A binder for this site has to cover exposed hydrophobic side chains while accommodating the charged and polar groups around them, which are costly to pull out of water without a partner. The target is a RelE/ParE family toxin from a type II toxin-antitoxin system of Actinomycetes.

Target sequence: MALFTIEVEPEVRDWLRTLPPREFGVVDVHVGNLAEQSHLLRMPLARPLREGVQELRFTLPPRQVRITYYFAGDTRIVLLTTFCKTRQNERDQVNRAIEVKRICEQSHQPAAHDFSRKG

Starting binder sequence: SDEEIEDAVIFFQNVIEARLKGRGIPIKKKNMDEFKSKLRKLIKEAKRKLSKKKAQEFLLRLLKAVLKIRAPNDKDYLDAVLASAEAIIKELQ

The predicted pose of the binder on its target:
């Protein structure tokens, strides 16, 4: 059973819609593992970044995908931003995720959470 | 390693802060700082006394306890989490 409910910000939702079914299936596995925190059984884990933002890491070959997220209270995880890792973009991407989190917290609205394809 | 221990401490800090914020419970910095110091020691103890598999089980059981604990203020909540951590280590030894 999942420990956390997954919600997605529009950036991540829109990105998910661009994925072919095979790639969406890979993302769905990783997001499901995050919701169950099963990664705690295989340390080390996704690393905390700054100001409560954390990062989920996996590959959609040839891309090294990153999805940033935070714990939003009452067993919710909100997926904030997504990007492909390069040598030069980490600090800017962390800053961007923090800003999205700040806006999310101010709105007090649940993010859209339809990340599943039925089936 | 010390880096893994600190990552775990920050992980629990993030979950706890989100949970208490969602319930409208303010967290005093002093209380959180004391909690992190004590939790770090307990995680070190778990890694020393338990197999790798059992140390991972400890972390997961502690997370489940964190998600179930209710308390009227930050101090009582954090103390309950620490008590749960101690009990889980003892059970898994």
């Amino acid at each position: 059973m999942a420990l956390f409910t997954i919600e997605v910000e529009p950036e991540v939702r829109d990105w998910l819609r661009t994925l072919p079914p095979r790639e969406f299936g890979v993302v769905d596995v990783h997001v499901g593992n995050l919701a169950e925190q099963s990664h705690l059984l295989r340390m080390p884990l996704a690393r905390p970044l700054r100001e409560g933002v954390q990062e989920l890491r996996f590959t959609l070959p040839p891309r090294q995908v990153r999805i940033t997220y935070y714990f939003a209270g009452d067993t919710r995880i909100v997926l904030l931003t997504t990007f492909c890792k390069t040598r030069q973009n980490e600090r800017d991407q962390v800053n961007r995720a923090i800003e999205v989190k700040r806006i999310c917290e101010q709105s007090h609205q649940p993010a859209a959470h339809d990340f599943s394809r039925k089936g | 390693s010390d880096e893994e221990i600190e990552d775990a401490v920050i992980f629990f800090q993030n979950v706890i802060e989100a949970r208490l914020k969602g319930r409208g419970i303010p967290i005093k910095k002093k209380n959180m700082d004391e909690f992190k110091s004590k939790l770090r020691k307990l995680i070190k103890e778990a890694k020393r006394k338990l197999s790798k598999k059992k140390a991972q089980e400890f972390l997961l059981r502690l997370l489940k306890a964190v998600l179930k604990i209710r308390a009227p203020n930050d101090k009582d909540y954090l103390d309950a989490v620490l008590a749960s951590a101690e009990a889980i280590i003892k059970e898994l030894q």

The 93-residue minibinder meets the target with helices 1 and 3. Each mutant is compared with the parent, meaning the best design so far. All structures and outcomes here are computed predictions, and real binding may differ.

Replacing F with M at position 11, in the binder's helix 1, makes predicted binding stronger. Methionine keeps the contacts with target L40 and F71 but gives up Q37, and binder L63 loses target L40. Those losses don't explain the gain, though a flexible chain may fit better than a ring. This mutant becomes the parent.

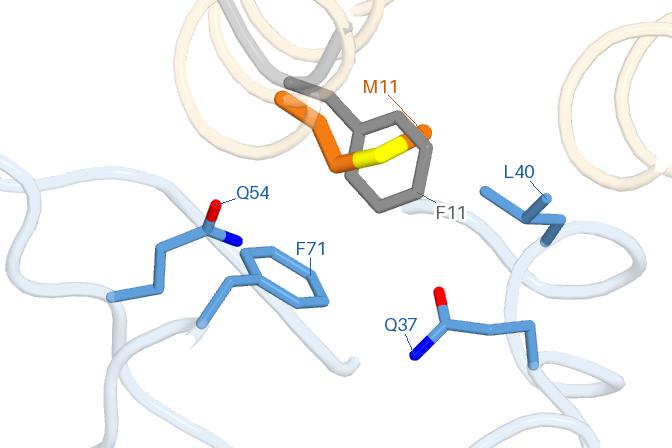
F to M at position 11, with the old side chain gray, the new one orange, and target Q37, L40, Q54 and F71 blue. Here and below, any dashes link polar atoms that lie close in one sampled model; only those that persist from model to model count as bonds in the text.

The mutant with R to K at position 23 is expected to be just as able to bind. Neither basic side chain makes steady contact from this spot in helix 1, and arginine stays.

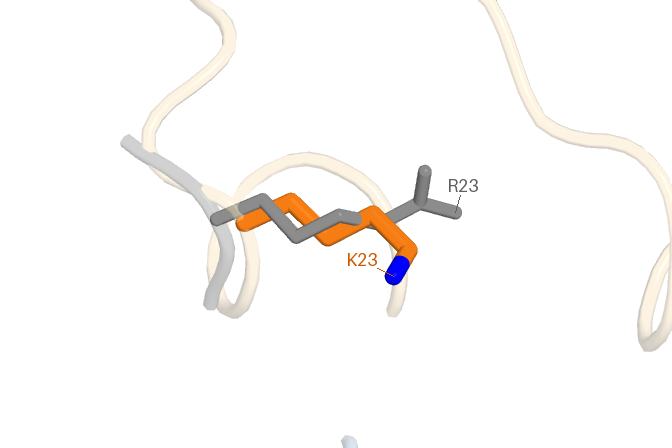
R to K at position 23, with no target residue near enough to draw.

Next is K to Q at position 52, in helix 3, and predicted affinity is maintained. Lysine has no steady partner and glutamine only grazes target R42. The parent is unchanged.

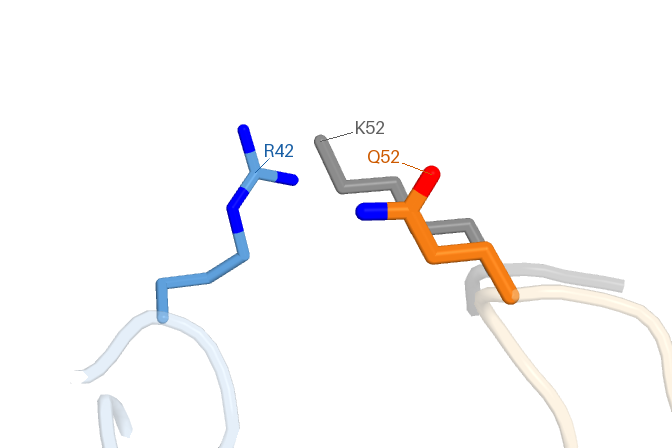
K to Q at position 52, beside target R42.

If Q to D at position 56 is introduced, binding is predicted to weaken. From helix 3, glutamine brushes target L40, L41 and R42, whereas aspartate brushes only L41. A short, charged group may sit poorly beside leucines. Although binder K21 gains a salt bridge to target E105, the replacement is dropped.

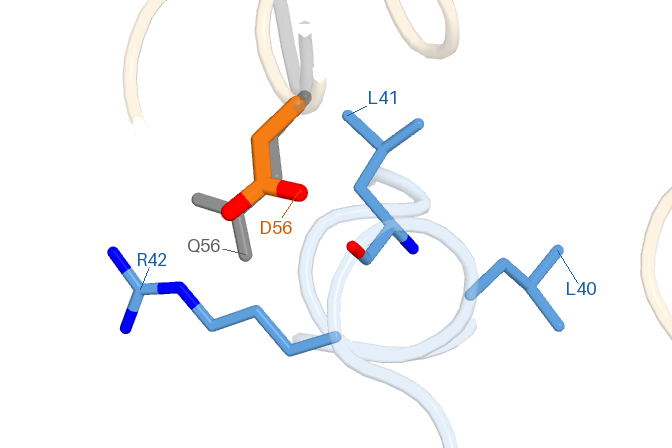
Q to D at position 56, with target L40, L41 and R42.

For M to D at position 11, predicted affinity falls far below the parent's. Methionine rests against target L40 and F71, but the mutant cannot be placed reliably on the target. Burying a carboxylate against those hydrophobic residues is probably too costly, and methionine stays.

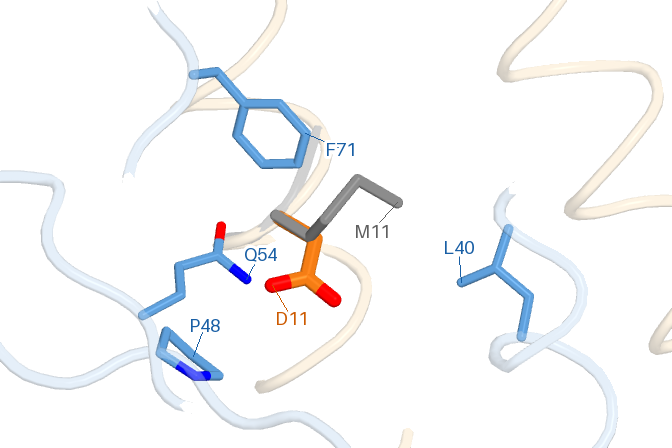
M to D at position 11, overlaid on the parent's pose, with target L40, P48, Q54 and F71.

D to E at position 7, in helix 1, makes modelled binding weaker. Both acids lie against target P48, but only aspartate forms the salt bridge with target R47. Since the charge is the same, the extra methylene probably misplaces the carboxylate. Aspartate is retained.

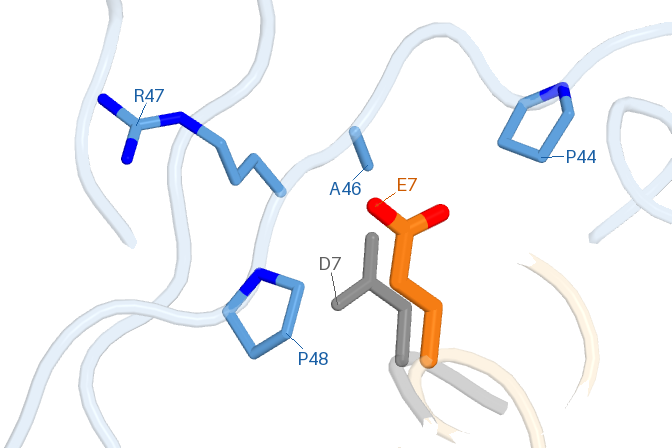
D to E at position 7, with target P44, A46, R47 and P48.

E to D at position 4 is expected to leave the binder about as able to bind. This helix 1 glutamate only skims target M43 and P44, and aspartate skims M43 alone, so little seems at stake. The parent stands.

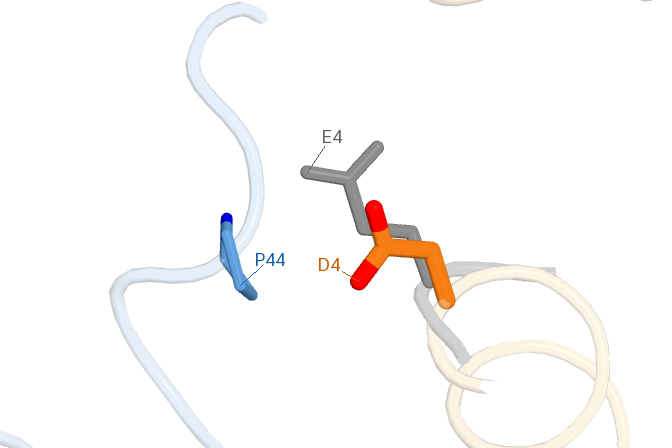
E to D at position 4, near target P44.

With L to Y at position 67, in helix 3, predicted affinity is much worse. Tyrosine keeps leucine's contact with target F4 and adds T75, so lost contacts are not the explanation. The larger ring or its hydroxyl may be hard to accommodate, and leucine stays.

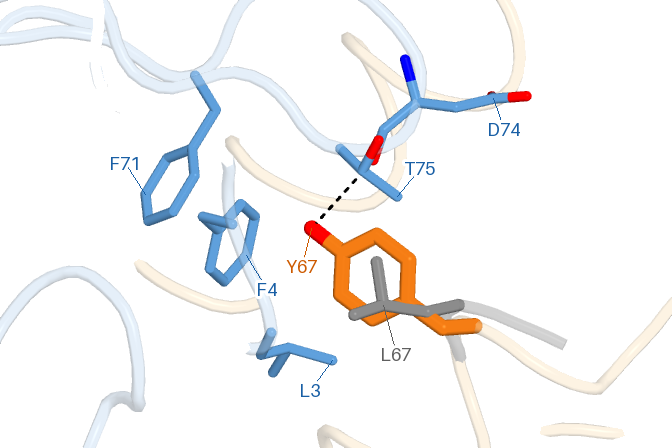
L to Y at position 67, among target L3, F4, F71, D74 and T75.

If the binder takes I to A at position 10, binding is expected to weaken. Both residues touch target P48 from helix 1, but a methyl group presumably covers less of the proline ring. Binder A18 gains contact with target A72 and binder K21 pairs with target E105, without making up the difference. Isoleucine is kept.

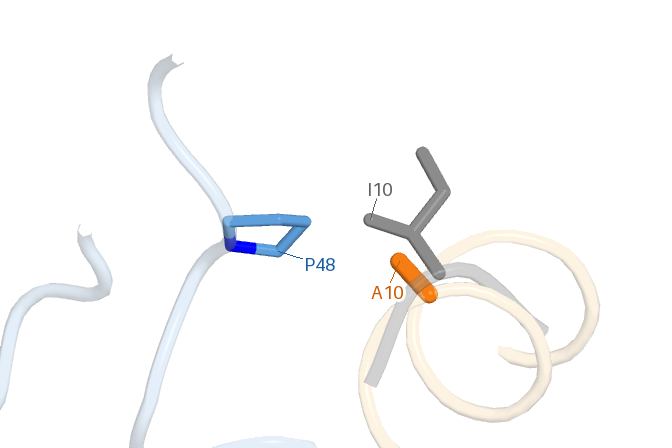
I to A at position 10, beside target P48.

For N to G at position 14, computed affinity falls steeply. Asparagine hydrogen-bonds to target Q54 and leans on F71, while glycine scarcely reaches F71, and binder D7 loses its contact with target P48. Besides removing a polar partner, glycine may loosen helix 1. The parent keeps asparagine.

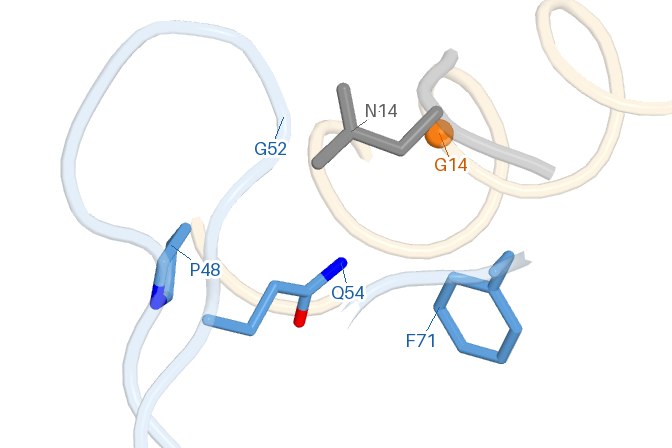
N to G at position 14, with target P48, G52, Q54 and F71.

Q to I at position 56 makes predicted binding weaker. Isoleucine trades glutamine's light touches on target L40, L41 and R42 for firmer contact with L41, which does not account for the loss. With aspartate also disfavored, this spot may prefer a neutral polar chain. Glutamine remains.

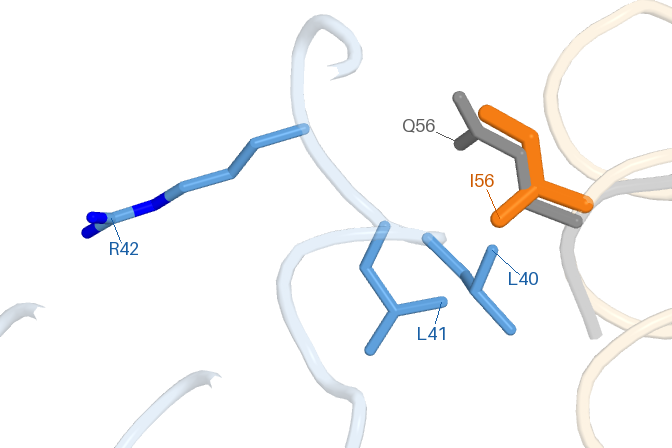
Q to I at position 56, with target L40, L41 and R42.

The mutant with E to D at position 3 is predicted to bind about as well as the parent. In the parent, this glutamate early in helix 1 only glances off target R47, so aspartate's lack of steady contact apparently costs little. The replacement is not carried forward.

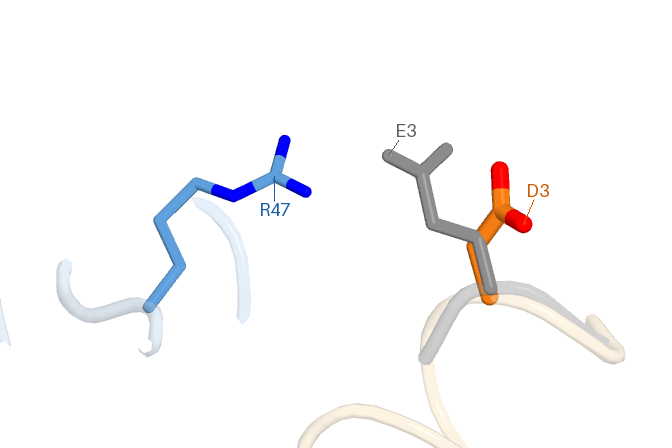
E to D at position 3, near target R47.

Then comes G to S at position 22, in helix 1, and predicted affinity improves. Glycine has no steady contact, whereas serine sits against G73 and hydrogen-bonds to D74 in a target loop. Binder A18 also meets target A72, binder R19 hydrogen-bonds to the target's D74 backbone, and binder K21 bridges to target E105. Serine may help directly or by steadying this stretch of helix. The mutant becomes the parent, carrying M11 and S22.

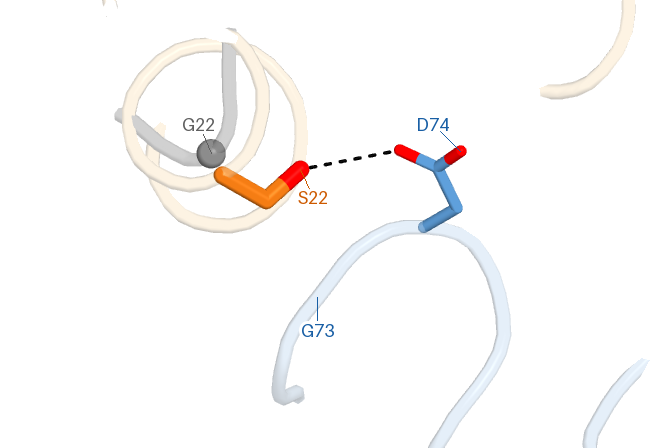
G to S at position 22, with target G73 and D74.

If V to L at position 15 is added, binding is predicted to improve. Valine touches target F71 from helix 1, and the longer leucine spans both F71 and F4, probably filling the space between the rings. Binder L60 gains target Q37, while binder A18 loses target A72. L15 joins M11 and S22 in the new parent.

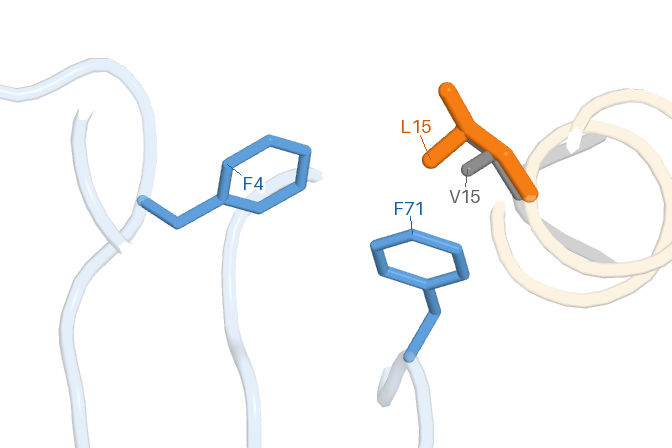
V to L at position 15, with target F4 and F71.

For A to Q at position 18, modelled affinity falls relative to the parent. Either residue contacts target F71 from helix 1, but with glutamine present, binder N14 loses its contact with that ring. The added bulk may disturb a close fit, and alanine stays.

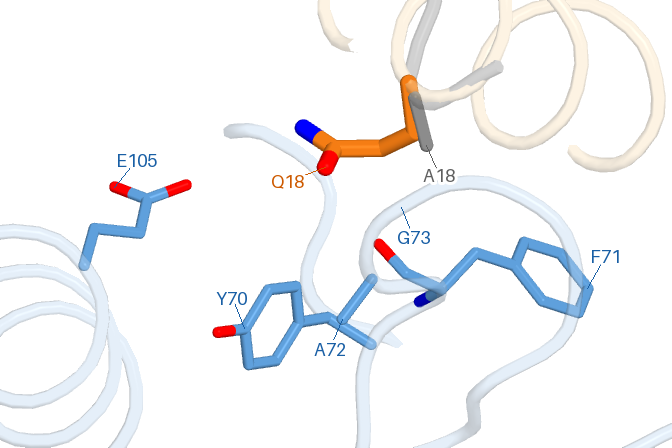
A to Q at position 18, with target Y70, F71, A72, G73 and E105.

R to G at position 19, in helix 1, makes no appreciable difference to predicted binding. Arginine lies along target D74 and hydrogen-bonds to its backbone, while glycine only grazes G73 and D74. Binder S22 also loses its hold on those two residues, but binder A18 picks up G73, and binder L15 and L67 pick up D74. The new contacts may offset the lost ones. Arginine is retained.

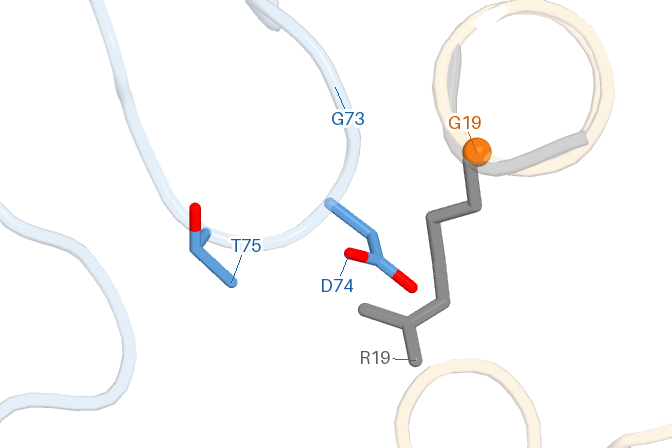
R to G at position 19, with target G73, D74 and T75.

L to Q at position 60, in helix 3, is expected to leave the binder equally able to bind. Leucine's contact with target Q37 becomes a hydrogen bond to that residue's backbone, and binder L59 takes over from binder Q56 against target L41. The exchange looks even, and the parent stands.

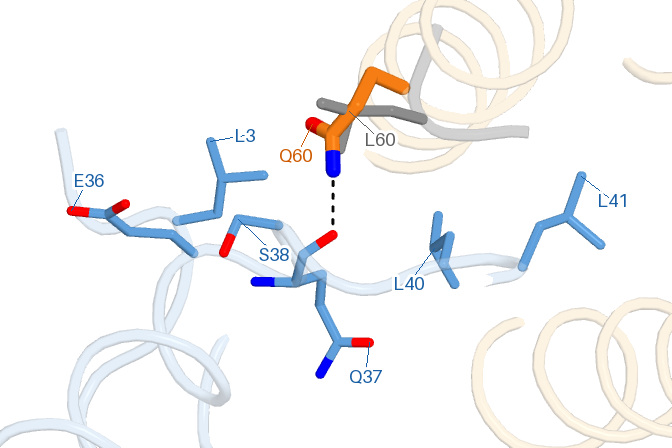
L to Q at position 60, with target L3, E36, Q37, S38, L40 and L41.

With L to A at position 15, predicted affinity worsens. Alanine keeps target F71 but loses F4, as might be expected from valine, which also falls short of that ring. Reach seems to matter here, and leucine stays.

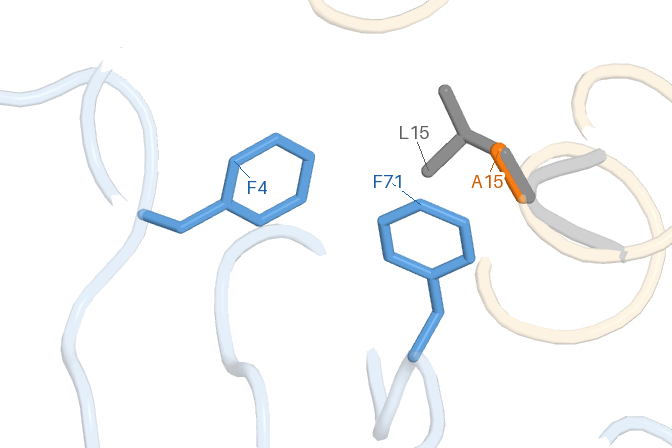
L to A at position 15, with target F4 and F71.

The best design combines F to M at position 11, V to L at position 15 and G to S at position 22. It is predicted to bind far better than the starting binder, and its interface is modelled with confidence.

Final binder sequence: SDEEIEDAVIMFQNLIEARLKSRGIPIKKKNMDEFKSKLRKLIKEAKRKLSKKKAQEFLLRLLKAVLKIRAPNDKDYLDAVLASAEAIIKELQ

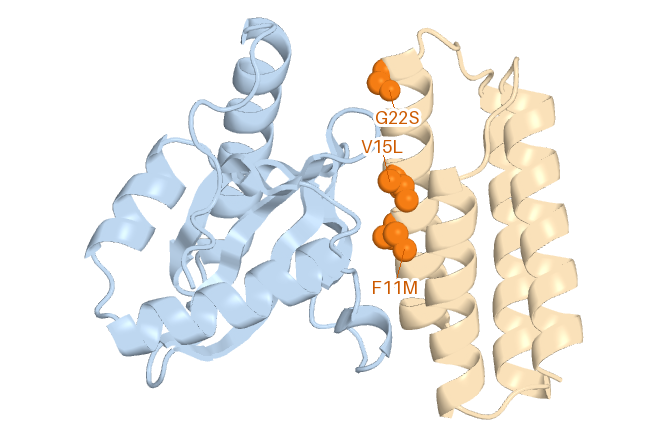
The final complex, with the target pale blue, the binder pale orange and side chains that differ from the start as orange spheres.

The predictions favor a binder that covers the target's F4, L40 and F71 with well-sized nonpolar side chains: methionine at 11, leucine at 15 to reach both rings, a small alanine at 18 and leucine at 67. Alongside these, they favor isoleucine at 10 over target P48, aspartate at 7 to pair with target R47, asparagine at 14 beside target Q54 and F71, and glutamine at 56 by target L41. Serine is preferred to glycine at 22, next to the target's G73 and D74, although that loop seems to accept more than one set of contacts.

Binder positions 3, 4, 19, 23, 52 and 60 each tolerate the one replacement tried. The predictions argue against aspartate at 11, aspartate or isoleucine at 56, a longer acid at 7, more bulk at 18 or 67, and cutting back the side chains at 10, 14 or 15.